User: How can a nanobody grip a site where a helix runs into loops, and charged side chains and exposed backbone already have water as a partner? The target is response regulator rcp1 from Gammaproteobacteria.

Target: MSKKLSVLIVEDDDVSAESITRSLRKVAPDIEIIHAEEGKTAIEILEKTHPDKVIKSPFLVLLDLNMPVMNGFEFLEYIRDSKNLQDTVIFILTTSNDDTDRSRAYANNVAGYMVKSEVGPQFAKLTTLLSAYRSAVELNS

Starting nanobody: QLQLVESGGGLVQAGGSMRLSCAASRNVDFSSMGWHRQAPGKQRELVAKIGYLTIFYADSVKGRFTISRDNTKNTVYLQMNSLKVEDTAVYYCAAISGRTYDEYWGQGTQVTVSS

In silico complex, binder last:
């Protein structure tokens, strides 16, 4: 029995997105990872209107709150208002260590809030979390 | 089995208009619906897709074609204006289910634009 999981990384910093991708692939070499540089692109991918990028179920989202154009809260609130997407599993992975940001994220039913400076070298705590999550959790699909 | 049924194709003069429709045979929640086309000797290409809040148009049809959907009828429409001979193709309806992301295709409808 294989546990397939795709990850949508919503992150405007290409260096961060590449580092996260490389770290996740070390623990899950066959994991499908799609990168969206902003919230609007992420919505296009999730609604399947994006011309080139496709994400397959089951999936989860890693979301950075600090993005230009459509910030992470605008994206998060859109998803939670969407009939089709409101159940999407979203983990926050952001530079913000602000209590207000964390409270707002949890009010929008995120699965967890991770501060980039606190996930360890090469995102070790993130990769440990997602490996266990993929192994232990049945995602809605 | 779920079927997508296209209608509205046919012959039209260049500069004219045509409206395509595609309806699903069952009430399924689709994350997106859209249109692709395949001209003779060419690969199938994406024309337009519509989600709940997002829309995509190929550059070749922007400003001329309008996609819309009626979620109560599980129907997608393609209004094609200012048609060109280059728009001649078989037009295929496609839809993607909201939860499984399974992809469904219609059988296609011919659109022929005469000069």
């Amino acid at each position: 029995m294989s546990k397939k999981l795709s990850v949508l990384i919503v992150e405007d910093d290409d260096v961060s997105a590449e580092s996260i991708t490389r770290s996740l692939r070390k623990v899950a070499p066959d994991i499908e990872i799609i990168h969206a540089e902003e919230g609007k692109t992420a919505i296009e991918i999730l609604e399947k209107t994006h011309p080139d990028k496709v994400i397959k179920s089951p999936f989860l989202v890693l979301l950075d709150l600090n993005m230009p154009v459509m910030n992470g809260f605008e994206f998060l609130e859109y998803i939670r208002d969407s009939k089709n997407l409101q159940d999407t599993v979203i983990f926050i992975l952001t530079t913000s260590n602000d209590d207000t940001d964390r409270s707002r994220a949890y009010a929008n039913n995120v699965a967890g809030y991770m501060v980039k400076s606190e996930v360890g070298p090469q995102f070790a705590k993130l990769t440990t979390l997602l490996s266990a999550y993929r192994s232990a959790v049945e995602l809605n699909s | 089995q779920l079927q997508l049924v296209e209608s509205g194709g046919g012959l039209v003069q260049a500069g004219g208009s045509m409206r395509l429709s595609c309806a699903a045979s069952r009430n399924v929640d689709f994350s997106s619906m859209g249109w692709h086309r395949q001209a003779p000797g060419k690969q199938r290409e994406l024309v337009a897709k519509i989600g709940y809040l997002t829309i995509f148009y190929a550059d070749s049809v922007k400003g001329r074609f309008t996609i819309s959907r009626d979620n109560t009828k599980n129907t997608v429409y393609l209004q094609m204006n200012s048609l060109k001979v280059e728009d001649t193709a078989v037009y295929y309806c496609a839809a993607i289910s909201g939860r499984t992301y399974d992809e469904y295709w219609g059988q296609g409808t011919q659109v022929t634009v005469s000069s």

Model: It must repay the lost hydration with hydrogen bonds and close packing. Numbering each chain sequentially, binder CDR2 residues Y52, L53 and T54 hydrogen-bond to target E47 through their backbone. Binder S32 and K49 bond to the backbone of target K48, while binder I96 and Y101 lie against that lysine. All structures and binding outcomes here are predictions, with no measurements behind them. Each design modifies the parent, the best design so far.

User: True or false: F56Y would outperform the parent.

Model: False, the two are predicted to tie, so F56 stays. Either CDR2 ring rests on target P51, and the added hydroxyl appears to offer little.

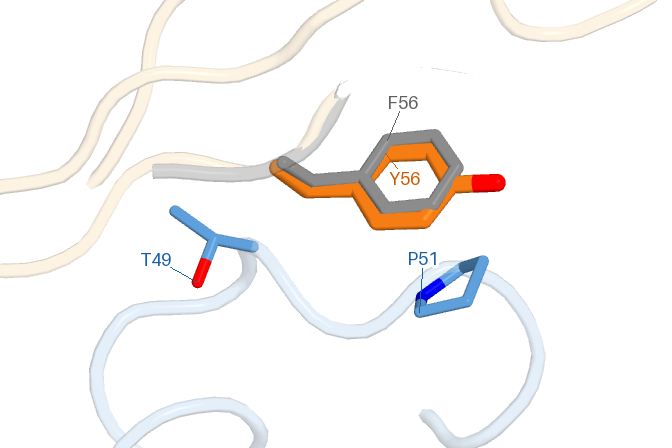
F56Y near target T49 and P51, with the old side chain gray, the new one orange and target residues blue. Only one of the repeated predictions is pictured each time, with dashes for its possible hydrogen bonds; a bond that most other predictions lack is treated as absent in the text.

User: Is the Y101W design a stronger binder?

Model: No, it is predicted to be weaker. In CDR3, Y101 leans on target K48, whereas the tryptophan design has no reliable pose. The larger ring may fit this parent poorly.

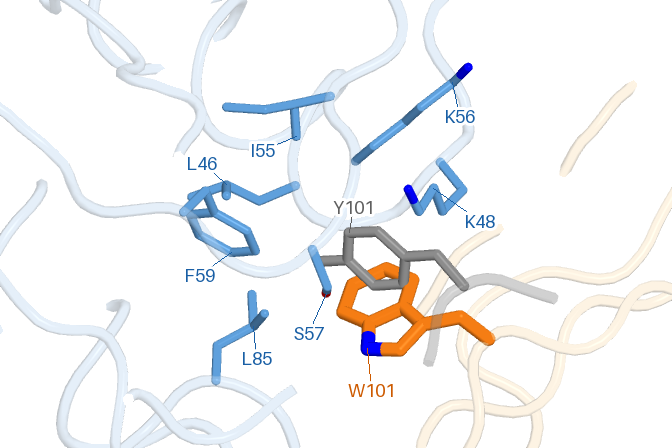
Y101W near target K48, I55 and F59.

User: Could L53V weaken the interaction?

Model: Unlikely; it is expected to strengthen it, and this becomes the parent. Valine keeps the backbone bond to target E47 and the contact with target Y78, while binder Y52 gains packing against E47. A shorter, beta-branched side chain may seat the loop better.

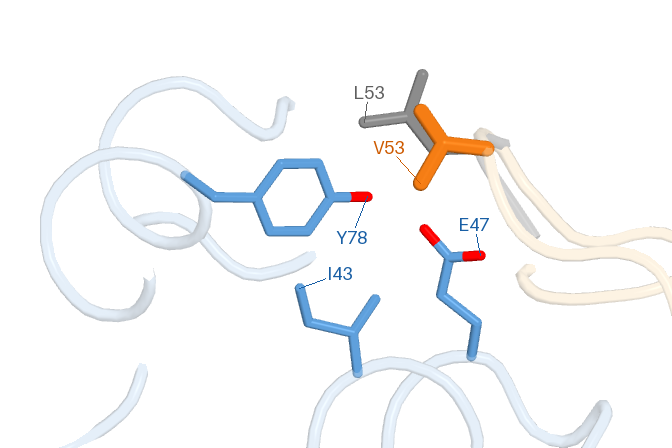
L53V near target I43, E47 and Y78.

User: True or false: V53I would beat this parent.

Model: False, they tie in the predictions, so V53 stays. Isoleucine also reaches target I43, and binder D29 gains a bond to target N84, but binder Y101 loses target S57 and F59. These changes may cancel.

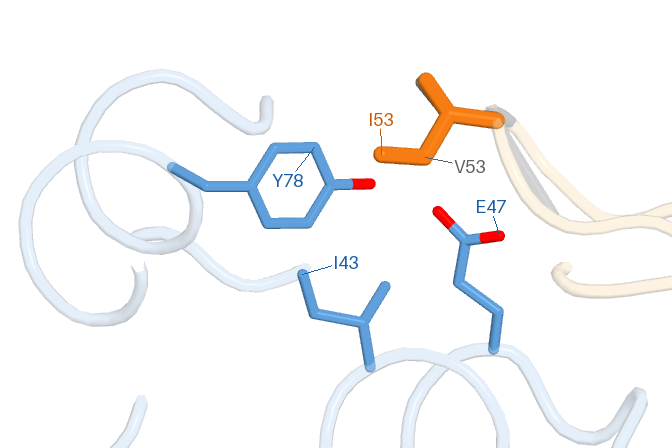
V53I near target I43, E47 and Y78.

User: Is I50S+Y101H a stronger binder?

Model: No, it is predicted to be far weaker, with no dependable pose. Binder I50 only grazes target T49 and may instead support CDR2, while Y101 spans target K48, K56, S57 and F59. Either smaller, more polar replacement could be responsible.

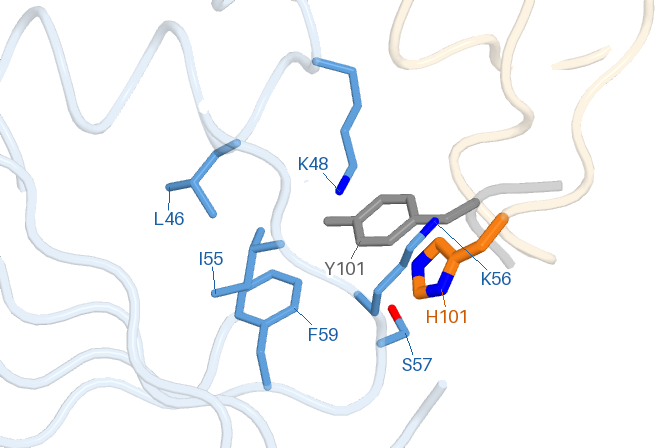
Y101H laid onto the parent's pose, near target K48, S57 and F59.

User: Could T54S+F56R weaken the interaction?

Model: Yes, predicted binding falls sharply, and the pose is uncertain. Binder T54 hydrogen-bonds to target E47 and T49 and nestles against I43 and E44. Serine lacks its methyl group, and arginine replaces the ring on target P51, so both may cost packing.

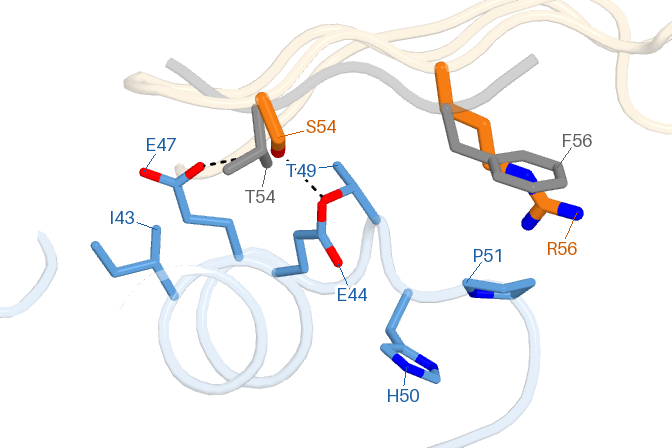
T54S+F56R near target E47, T49 and P51.

User: True or false: Y101W would outperform the parent now that it carries V53.

Model: False, it is expected to underperform. Tyrosine covers target K48, K56, S57 and F59, while the tryptophan design cannot be placed reliably. V53 alone apparently does not accommodate it.

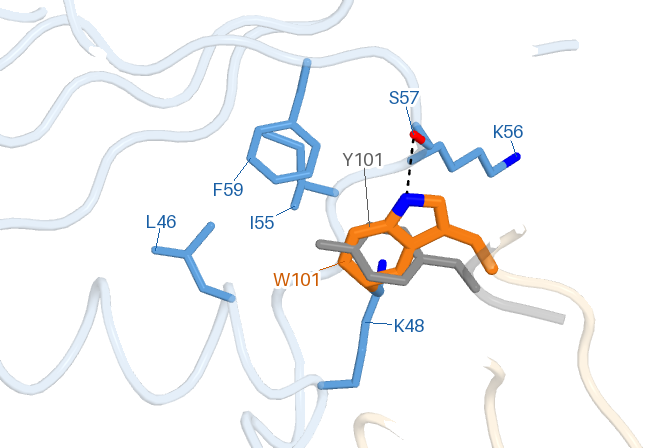
Y101W near target K48, K56, S57 and F59.

User: Does V53R+F56S bind more strongly?

Model: No, modelled binding is far weaker, without a settled pose. Nonpolar side chains facing target Y78 and P51 become charged and polar, respectively, which plausibly spoils the packing. Their separate effects are unknown.

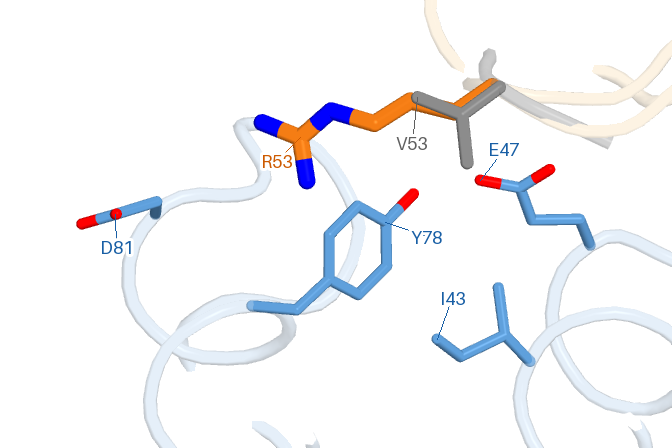
V53R laid onto the parent's pose, near target E47, Y78 and D81.

User: Could I96L weaken the interaction?

Model: Yes, it is predicted to weaken it greatly. Binder I96 presses against target K48, and leucine yields no trustworthy pose. Since the two are isomers, branching probably matters at this CDR3 position.

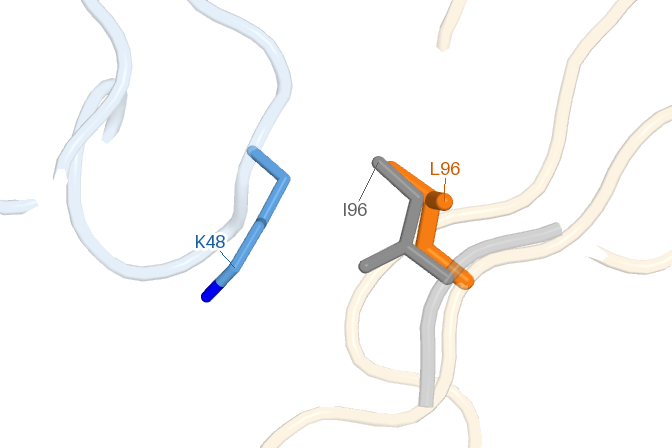
I96L beside target K48.

User: True or false: S32I would outperform the parent.

Model: False, it is computed to bind less well, with its placement unresolved. In CDR1, S32 touches target K48 and bonds to its backbone. Isoleucine removes the hydroxyl and may crowd the site.

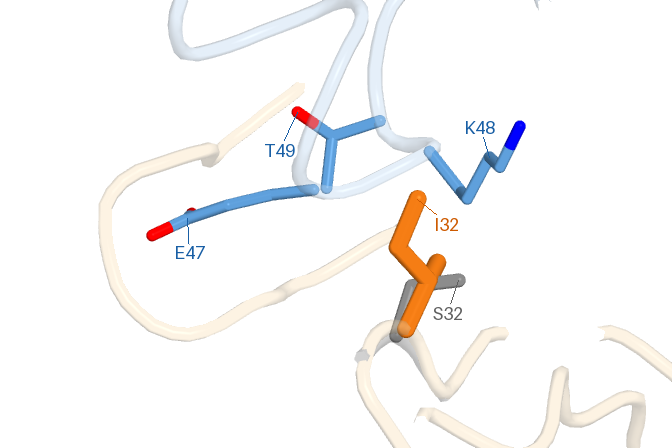
S32I laid onto the parent's pose, near target E47, K48 and T49.

User: Is V53L+F56R a stronger binder?

Model: No, it is predicted to be much weaker and has no clear pose. It reverses the helpful change beside target Y78 and removes the ring from target P51. Every design lacking an aromatic residue at binder position 56 fares badly, though each carries a second mutation.

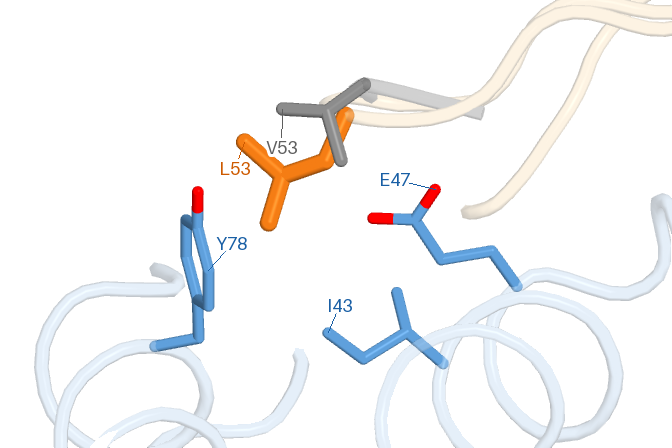
V53L near target I43, E47 and Y78.

User: Could Y52H weaken the interaction?

Model: Unlikely; predicted binding improves, and H52 is carried forward. Histidine keeps the hydrogen bonds to target E47 and N84 but gives up tyrosine's packing on them. Binder D29 now bonds to target N84, and binder S31 to the E47 backbone, although Y101 loses target S57. The smaller ring may let CDR1 approach.

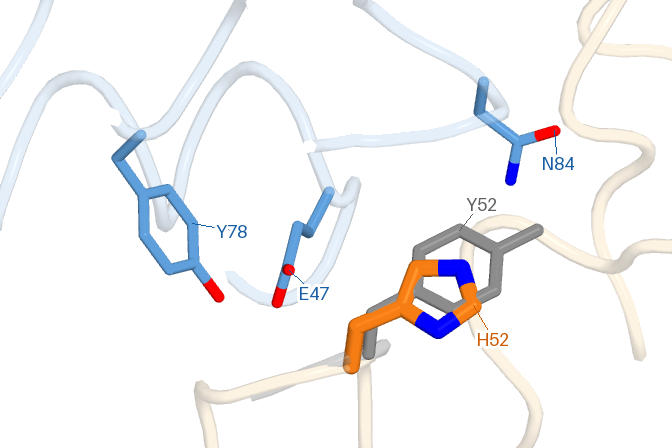
Y52H near target E47, Y78 and N84.

User: True or false: Y101W would outperform the H52 parent.

Model: True, it is predicted to bind better and becomes the parent. Tryptophan keeps target K48 and F59 and adds I55, K56 and S57. That broader packing seems to outweigh losing tyrosine's bond to the target L46 backbone and binder H52's bond to target N84. Only Y52H separates this from the previous Y101W design, so the benefit appears to depend on it.

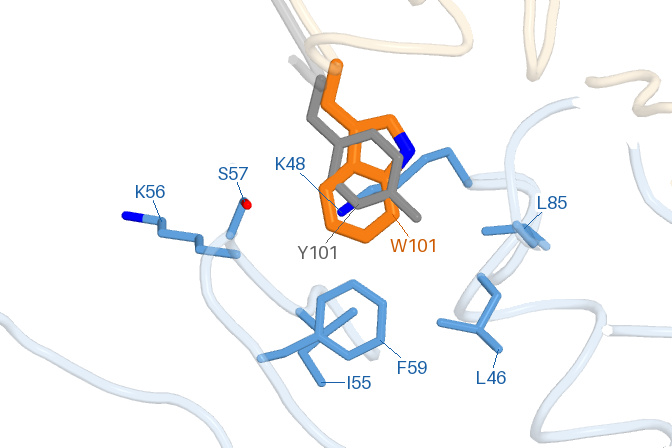
Y101W near target K48, I55, K56, S57 and F59.

User: Is V53I+S97D a stronger binder?

Model: Yes, it is modelled as stronger, and both mutations are kept. I53 adds target I43 to its E47 and Y78 contacts, and binder S31 gains packing on E47. Neither serine nor aspartate at binder position 97 touches the target steadily. V53I alone tied in an earlier parent, so the credit cannot be assigned.

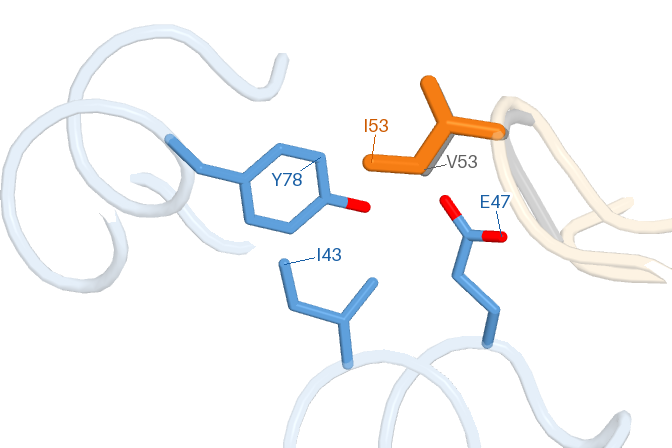
V53I near target I43, E47 and Y78.

User: Could S31G weaken the interaction?

Model: Yes, a large loss is predicted. Serine lies against target E47 and bonds to its backbone, while glycine hardly reaches it. Binder F30 gains contact with target N84, but binder D29 and S32 lose their bonds to N84 and E47, and W101 loses target S57. Glycine may loosen the whole of CDR1.

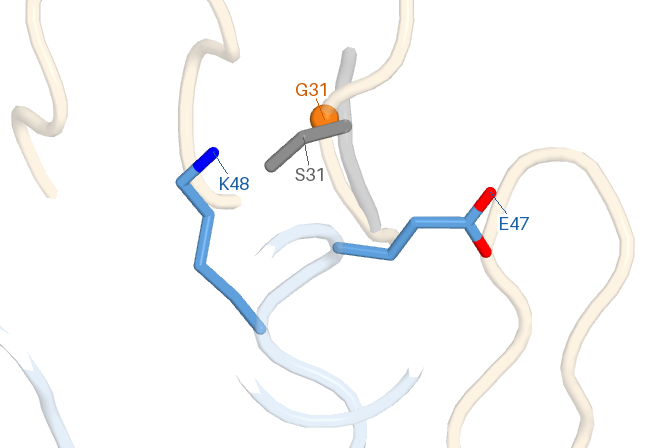
S31G near target E47 and K48.

User: True or false: I53L+W101Y would beat the parent.

Model: False, it is expected to fall far short. Leucine keeps the same target partners, while tyrosine loses target I55 and K56. That points toward the smaller ring, but altered branching at binder position 53 may contribute.

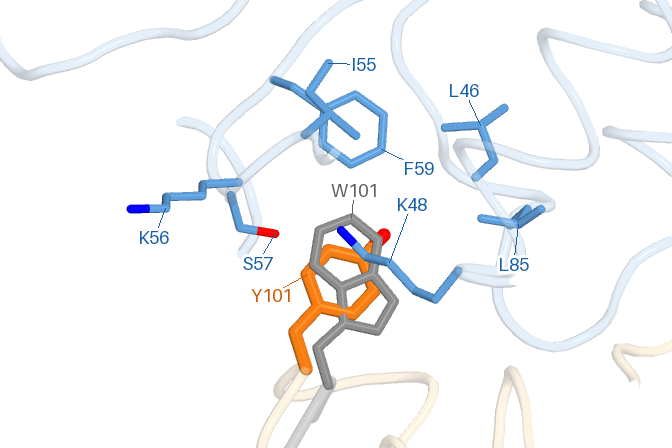
W101Y near target K48, I55, K56 and F59.

User: Is D29L a stronger binder?

Model: No, its predicted binding is far weaker. Aspartate's hydrogen bond to target N84 gives way to leucine resting on target K83, and binder S32 loses its bond to the target E47 backbone. Nonpolar contact seems a poor substitute here.

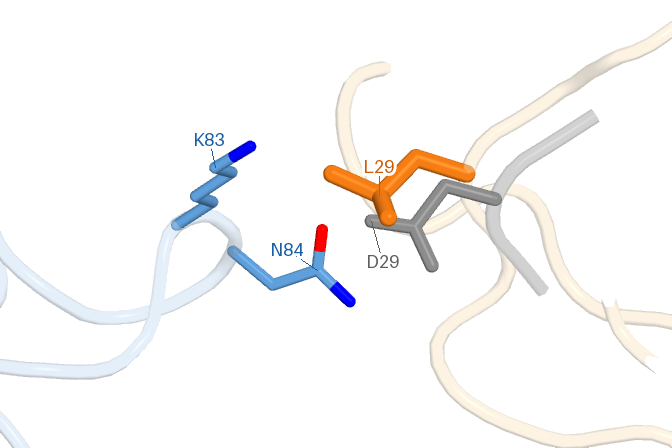
D29L near target K83 and N84.

User: Which design comes out best, and what does this target want?

Model: The best carries Y52H+L53I+S97D+Y101W and is predicted to bind far better than the start, with a confidently modelled interface.

Its sequence: QLQLVESGGGLVQAGGSMRLSCAASRNVDFSSMGWHRQAPGKQRELVAKIGHITIFYADSVKGRFTISRDNTKNTVYLQMNSLKVEDTAVYYCAAIDGRTWDEYWGQGTQVTVSS

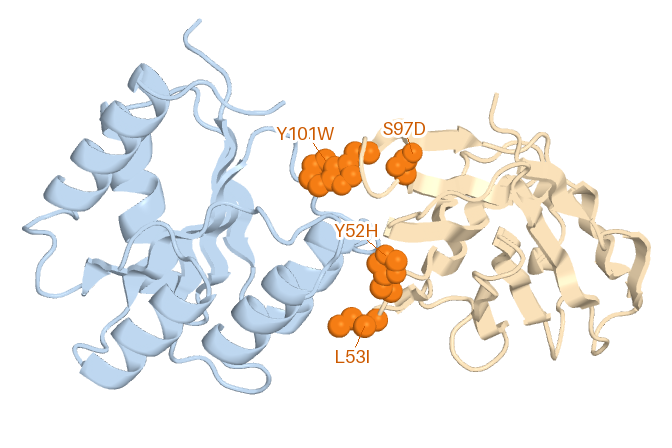
The final complex, with the target pale blue, the binder pale orange and side chains that differ from the start as orange spheres.

The predictions favor a binder that surrounds target E47 and K48 with hydrogen bonds, using small hydroxyl side chains at binder positions 31, 32 and 54, the lysine at 49 and the CDR2 backbone. Binder D29 extends this network to target N84.

Around that polar core, they favor shaped packing: a beta-branched nonpolar residue at binder position 53 against target I43 and Y78, isoleucine at 96 against target K48, and probably an aromatic ring at 56 on target P51. Tryptophan at 101 covers the target from I55 to F59, but helps only alongside binder H52. Any role for binder D97 remains unexplained.

They disfavor glycine at binder position 31, bulky nonpolar replacements at 29 or 32, and leucine at 96. Less certainly, since the mutations come in pairs, they also disfavor arginine at 53 and arginine or serine at 56.